Side-chain swaps in a minibinder against a DarT domain

The target is a DarT domain-containing protein from Actinomycetes. The site lies along a helical stretch bearing W47, W51, F52 and M55, flanked by loops and acidic residues. All structures and binding effects described here were computed, not measured.

Target sequence: MFHVTSSSNRASILEHGLDWRRMGTAPGIAGSPAPEQEGCFLAPDEWTADWFVDMNNTGGPVDVWVVEGVDPADLVTSGEGYDYFPGVIPADRLRLVRADVPPVDDRAF

Starting binder, 77 residues: QDFTPEELIEKFKRLLPFYIREQIREQERLQRLAERARRAGDPEGEARYRREFIRNLRRFIIILRRLFRKFIEELNQ

The binder began with two helices against this site. The first placed L15, F18 and Y19 on the target's hydrophobic side chains, while the second reached target D54, V104 and F109. Each trial made swaps in the binder and was compared with the incumbent, the best design up to then.

Trial 1, L16F+I63Y, gave a large predicted loss. On the first helix, L16 had only grazed target W51, while I63 on the second had rested against target D54 and V104. The variant could not be placed with confidence, so crowding by the larger rings is only a guess.

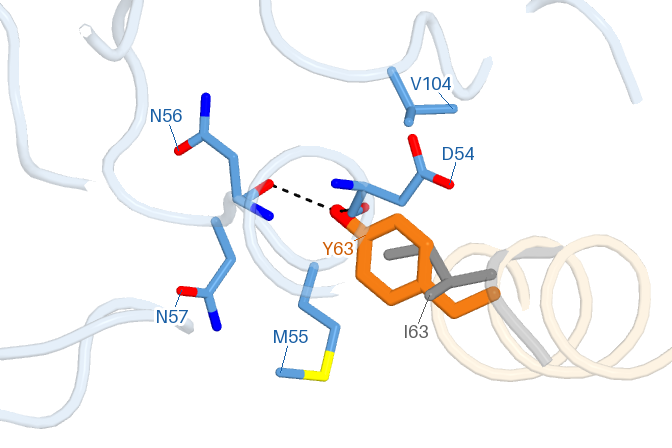
I63Y near target D54, M55 and V104, with the old side chain gray, the new one orange and target residues blue. Only one of the repeated predictions is pictured each time, with dashes for its possible hydrogen bonds; the text follows the consensus of the predictions, so the two can differ.

Trial 2, F12Y+I63A, was predicted to boost binding. F12 had lacked a steady contact, but Y12 lay against target W47 and W51. A63 gave up isoleucine's contacts and just brushed target M55. The binder shifted, bringing L15 onto target F52. The smaller side chain may have let the helices settle differently, though neither swap was tested alone. This became the incumbent.

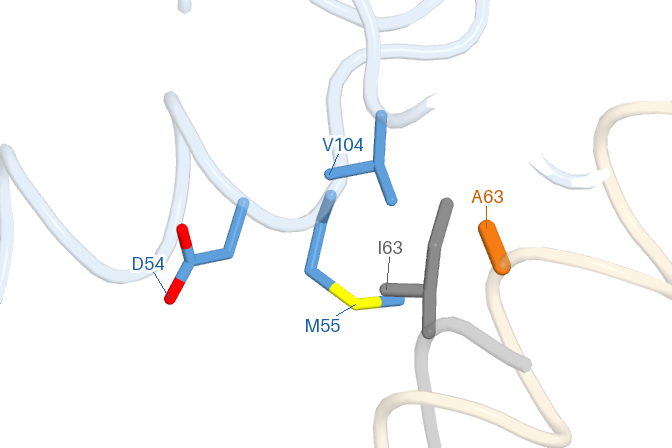
I63A with target D54, M55 and V104.

In trial 3, Q23L+R29M, predicted affinity decreased sharply. Leucine could not make Q23's hydrogen bond to target N57, although M29 still met target P33 as arginine had. The pose moved, and binder Y12 and L15 both left target W51, suggesting that changes farther along the first helix had disturbed the central packing.

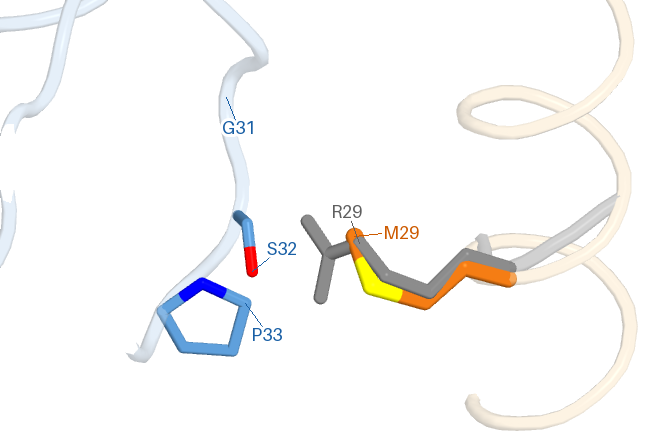
R29M near target G31, S32 and P33, with the old binder laid onto the new pose.

With Y19F+E26Q in trial 4, the modelled interface improved. Y19 had hydrogen-bonded to target N57 and the M55 backbone. F19 lost those bonds but added target I29 and F52 to its packing on W51 and M55, surroundings that plausibly suit a wholly nonpolar ring. Residue 26 made only glancing contact before and after. In the shifted pose, binder R14 gained a salt bridge to target D83. Both swaps were carried forward.

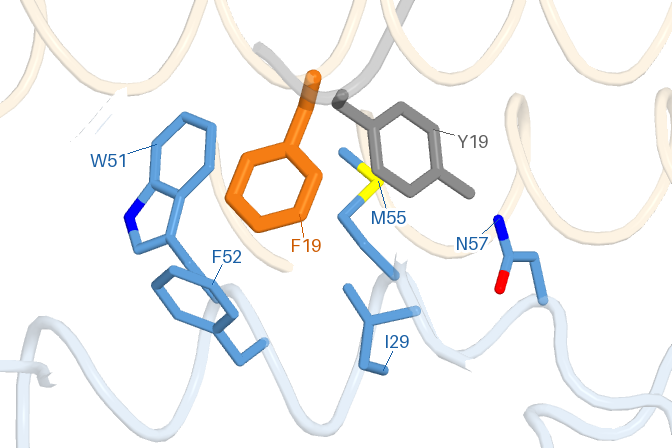
Y19F among target I29, W51, F52, M55 and N57.

Trial 5, K11F+R55N, was predicted to diminish binding greatly. Binder K11 had paired its charge with target D45 while lying against W47, and phenylalanine cannot supply that charge. Binder R55 had scarcely reached target D106. That makes K11F the likelier cause, but no reliable pose emerged to show it.

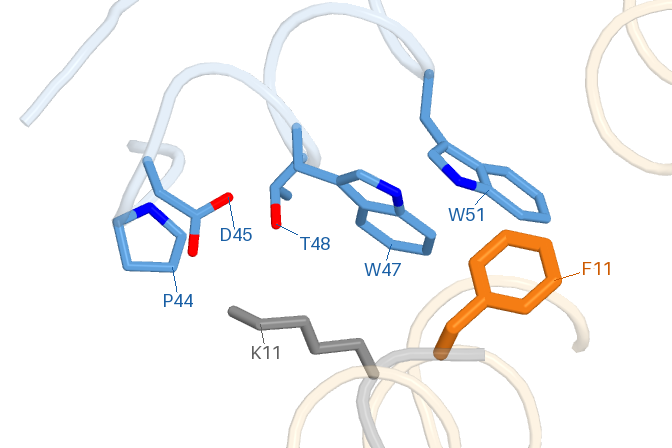
K11F near target D45, W47 and T48, with the variant laid onto the earlier design's pose.

Predicted binding was reduced in trial 6, E22D+R59E. E22 had sat near the like charge of target E36; D22, still acidic, hydrogen-bonded to target N57. Binder R59 had lain along target P103, V104 and D106, bonding to the V104 backbone, whereas E59 held no steady contact. Reversing its charge beside an aspartate probably outweighed the new bond.

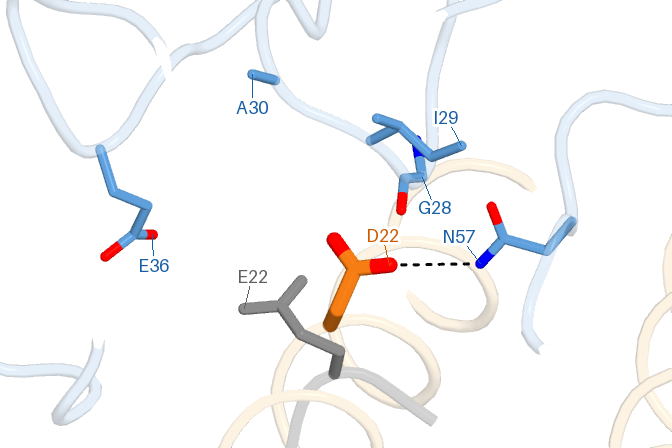
E22D with target A30, E36 and N57.

Trial 7, R21Y+R55Y, brought a predicted loss. Binder R21 had held target E80 through packing, a salt bridge and a backbone hydrogen bond, and tyrosine retained only the packing. Binder Y55 found target F109, but this aromatic contact apparently did not compensate.

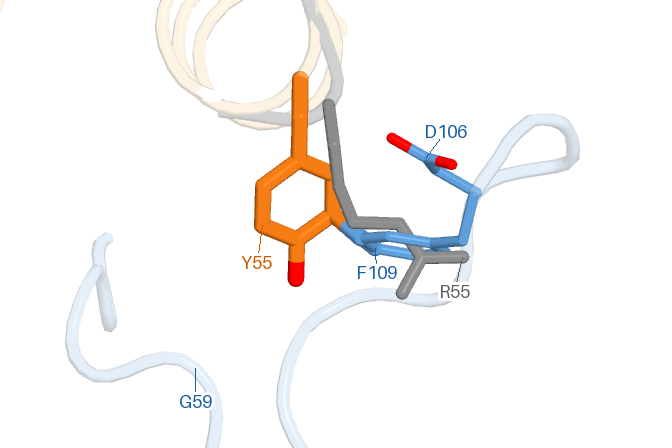
R55Y with target G59, D106 and F109.

The modelled interface deteriorated in trial 8, F18Y+F60L. Binder F18 had nestled among target F41, F52, G81 and Y82. Y18 kept F52 and Y82 but exchanged the others for A30, perhaps because its hydroxyl fitted poorly. On the second helix, L60 lost phenylalanine's contact with target M55, so either swap could have been responsible.

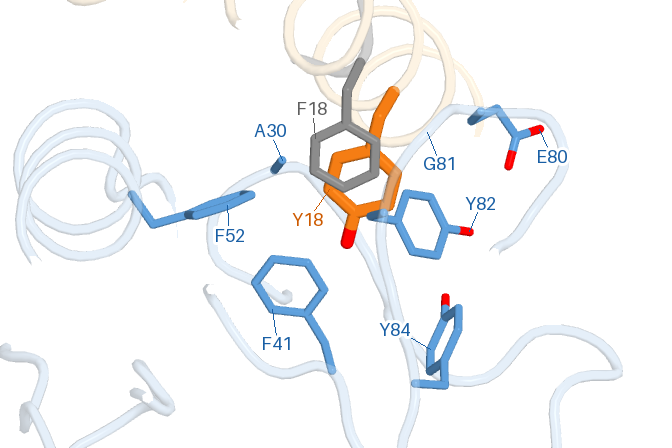
F18Y with target A30, F41, F52 and Y82.

For trial 9, E22L+L67S, predicted affinity increased. L22 removed the negative charge near target E36 and packed against target A30, E36 and E80. S67 kept leucine's contact with target W51 but lost D54 and M55. Binder Q23, R25 and Q26 gained hydrogen bonds, although the R21 and R66 salt bridges disappeared. Replacing repulsion with packing is an appealing explanation, but the swaps were not separated. This variant became the incumbent.

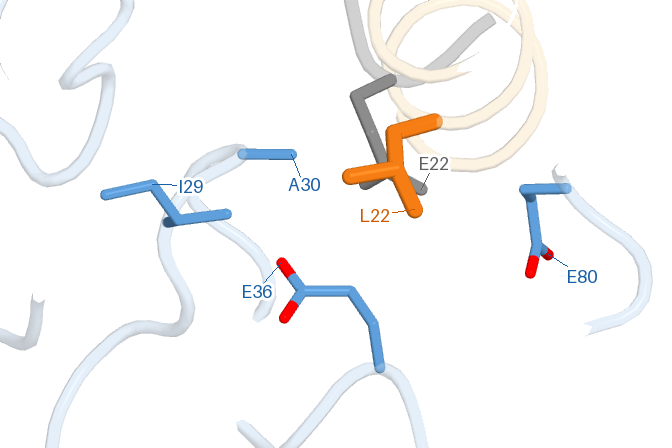
E22L with target I29, A30, E36 and E80.

Trial 10, R14F+F19P, produced a large predicted loss and no dependable pose. Binder R14 had engaged the target's G81 backbone, Y82 and D83, while F19 had covered target W51, F52 and M55. Phenylalanine cannot make arginine's polar contacts, and proline both removes the aromatic ring and tends to disrupt a helix. Either could have been enough.

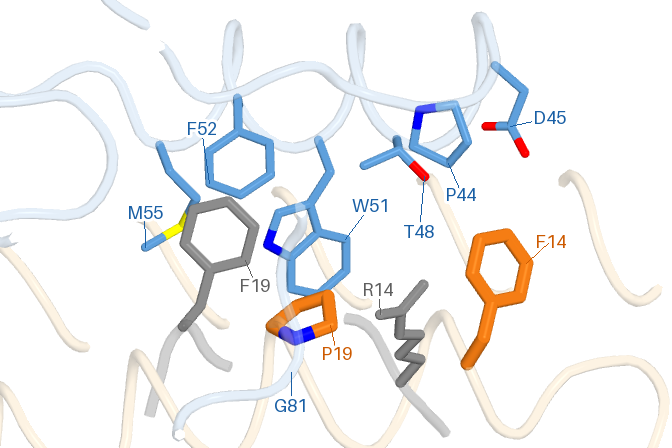
F19P and R14F near target W51, F52, M55 and G81.

R29V+F60Q, in trial 11, was predicted to diminish binding. Binder V29 no longer reached target P33 steadily, and polar Q60 only skimmed target M55, where phenylalanine had packed. Together with F60L, this suggested that the methionine is better served by a broad aromatic ring.

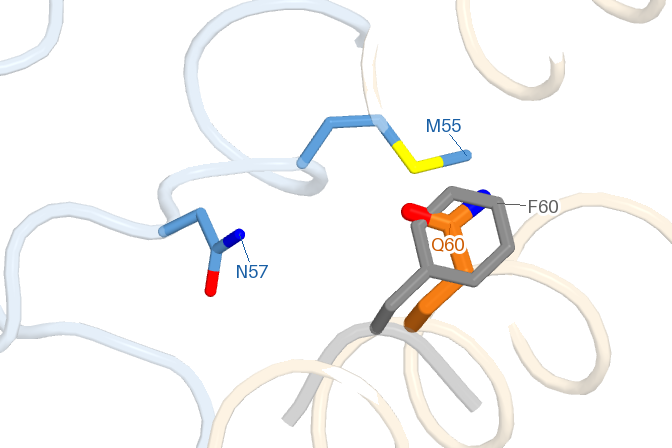
F60Q with target M55 and N57.

In trial 12, L15K+E74D, the modelled interface deteriorated badly. L15 had sat among target W47, T48, W51 and Y82. K15 instead formed a salt bridge with target D45 and a hydrogen bond to T48. The shorter D74 lost E74's hydrogen bond to target W47, and the shifted pose also took binder F3 and L8 off that tryptophan. The new polar contacts seem a poor exchange for the hydrophobic packing.

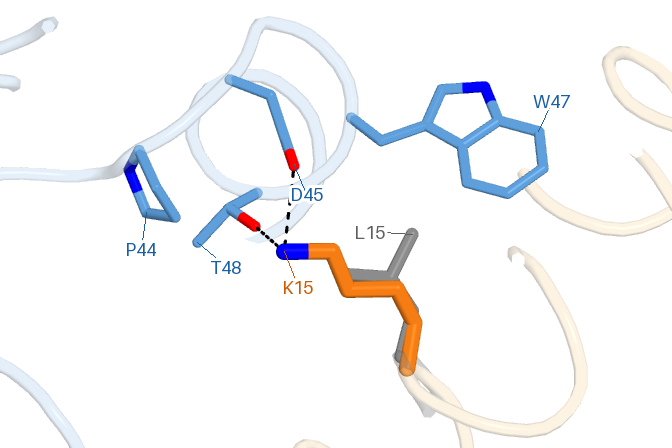
L15K near target D45, W47 and T48, with the old binder laid onto the new pose.

Predicted affinity decreased with A63H+E74Q in trial 13. H63 kept alanine's contact with target M55, reached V104 and bonded to the D54 backbone. Q74 preserved glutamate's contacts with target W47. These local contacts do not explain the result, though elsewhere binder F71 left target W47 and R25 lost its bond to the target's E36 backbone.

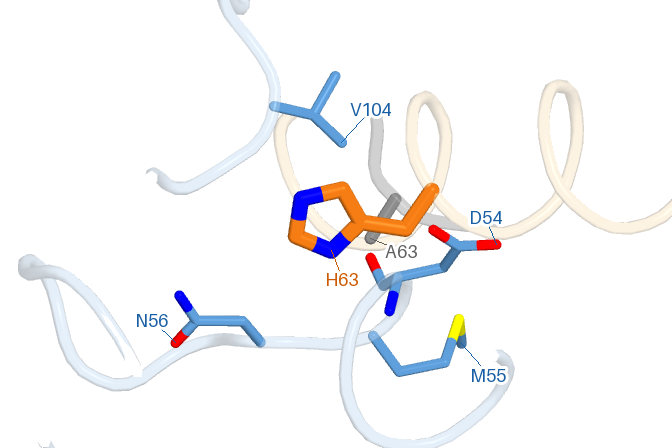
A63H with target D54, M55 and V104.

Trial 14, R21A+R29Q, ended in a predicted loss. Binder A21 still touched target E80 but could not bond to its backbone, while Q29 kept arginine's contact with target P33. Binder N56 also lost its hydrogen bonds to target A30 and N57. As with R21Y, packing alone may not have replaced arginine's polar contribution.

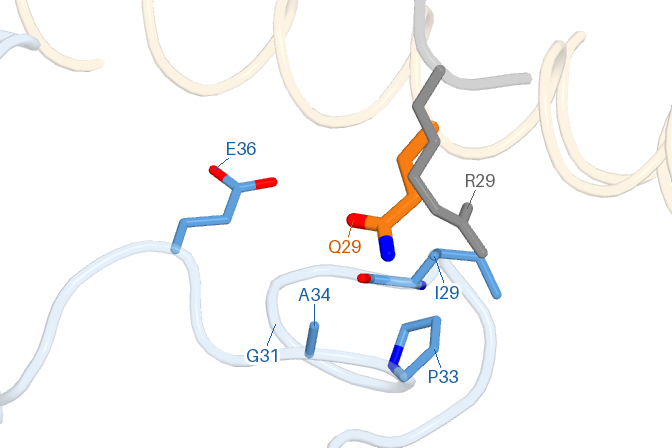
R29Q with target G31, P33 and E36.

Predicted binding was greatly reduced in trial 15, K11F+R65I, and the pose was again unresolved. R65 had been only marginally in contact with target F109, whereas K11 had held target D45 and W47. A second such result, with a different peripheral partner swap, strengthened the inference that the lysine mattered.

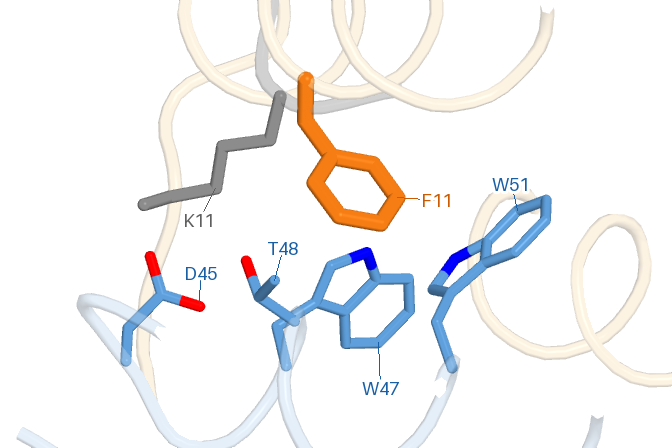
K11F with target D45, W47, T48 and W51.

Trial 16, F19Y+R29K, was predicted to diminish binding substantially. Restoring tyrosine recovered the hydrogen bond to the target's M55 backbone and added A30, but lost the contact with target F52. Binder K29 stayed on target P33, while binder N56 lost bonds to target A30 and N57. This agreed with trial 4 in favoring phenylalanine, although R29K may have contributed.

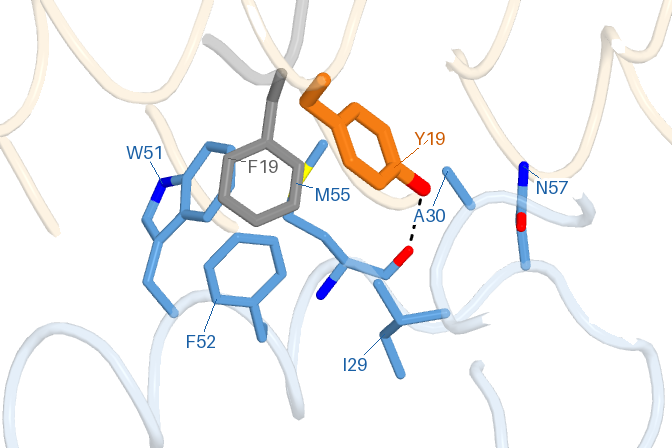
F19Y with target A30, W51, F52 and M55.

With Q23F+E74R in trial 17, the modelled interface deteriorated. Binder F23 lost glutamine's hydrogen bond to target N57 and found no stable replacement. R74 barely reached target W47, whose ring NH can donate a bond to glutamate but finds no good acceptor on an arginine side chain. Both losses may have counted.

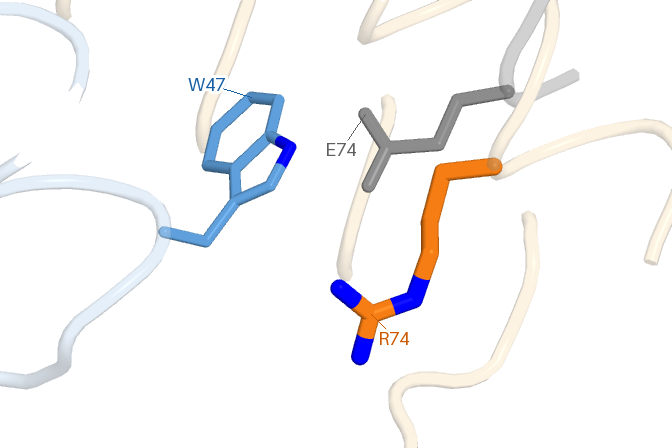
E74R beside target W47.

Trial 18, F18Y+A63R, gave a large predicted loss. Y18 again lost phenylalanine's contact with target F41. R63 kept target M55, reached V104, hydrogen-bonded to target N57 and the N56 backbone, and formed a salt bridge with D106. Meanwhile, binder R14 lost its bridge to target D83, and L22 left target E80. The added contacts may have come at the expense of the first helix's fit.

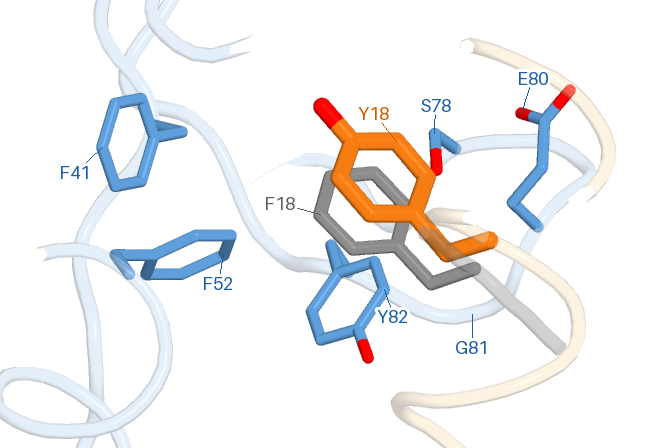
F18Y with target F41, F52, E80 and Y82.

The best design overall came from trial 9 and carried F12Y+Y19F+E22L+E26Q+I63A+L67S. Its modelled interface was confident, and its predicted binding was greatly improved over the start.

Final binder: QDFTPEELIEKYKRLLPFFIRLQIRQQERLQRLAERARRAGDPEGEARYRREFIRNLRRFIIALRRSFRKFIEELNQ

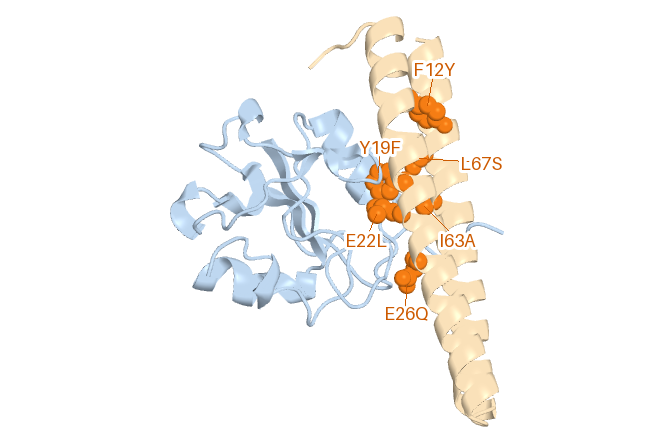
The final complex, with the target pale blue, the binder pale orange and side chains that differ from the start shown as orange spheres.

Because every trial paired two swaps, the lessons for single positions remain inferences. The predictions favor a hydrophobic center on the binder's first helix: leucine at 15 and phenylalanines at 18 and 19, covering target W47, W51, F41, F52, M55 and Y82, with Y12 alongside. On the second helix, they favor phenylalanine at 60 and a small residue at 63, both against target M55. Leucine at 22 appears to suit the spot near target E36 better than an acid.

Around that center, the predictions favor binder K11 for target D45, R14 for D83, R21 for the E80 backbone, Q23 for N57 and E74 for W47. Every variant replacing binder R29 also fared worse, though its contact with target P33 does not explain why. They argue against charge at binder position 15, hydroxyls on the rings at 18 and 19, proline within the first helix, an acid at 59 and bulk at 63. New polar contacts repeatedly accompanied predicted losses, so the models favor preserving the central packing over adding bonds at its expense.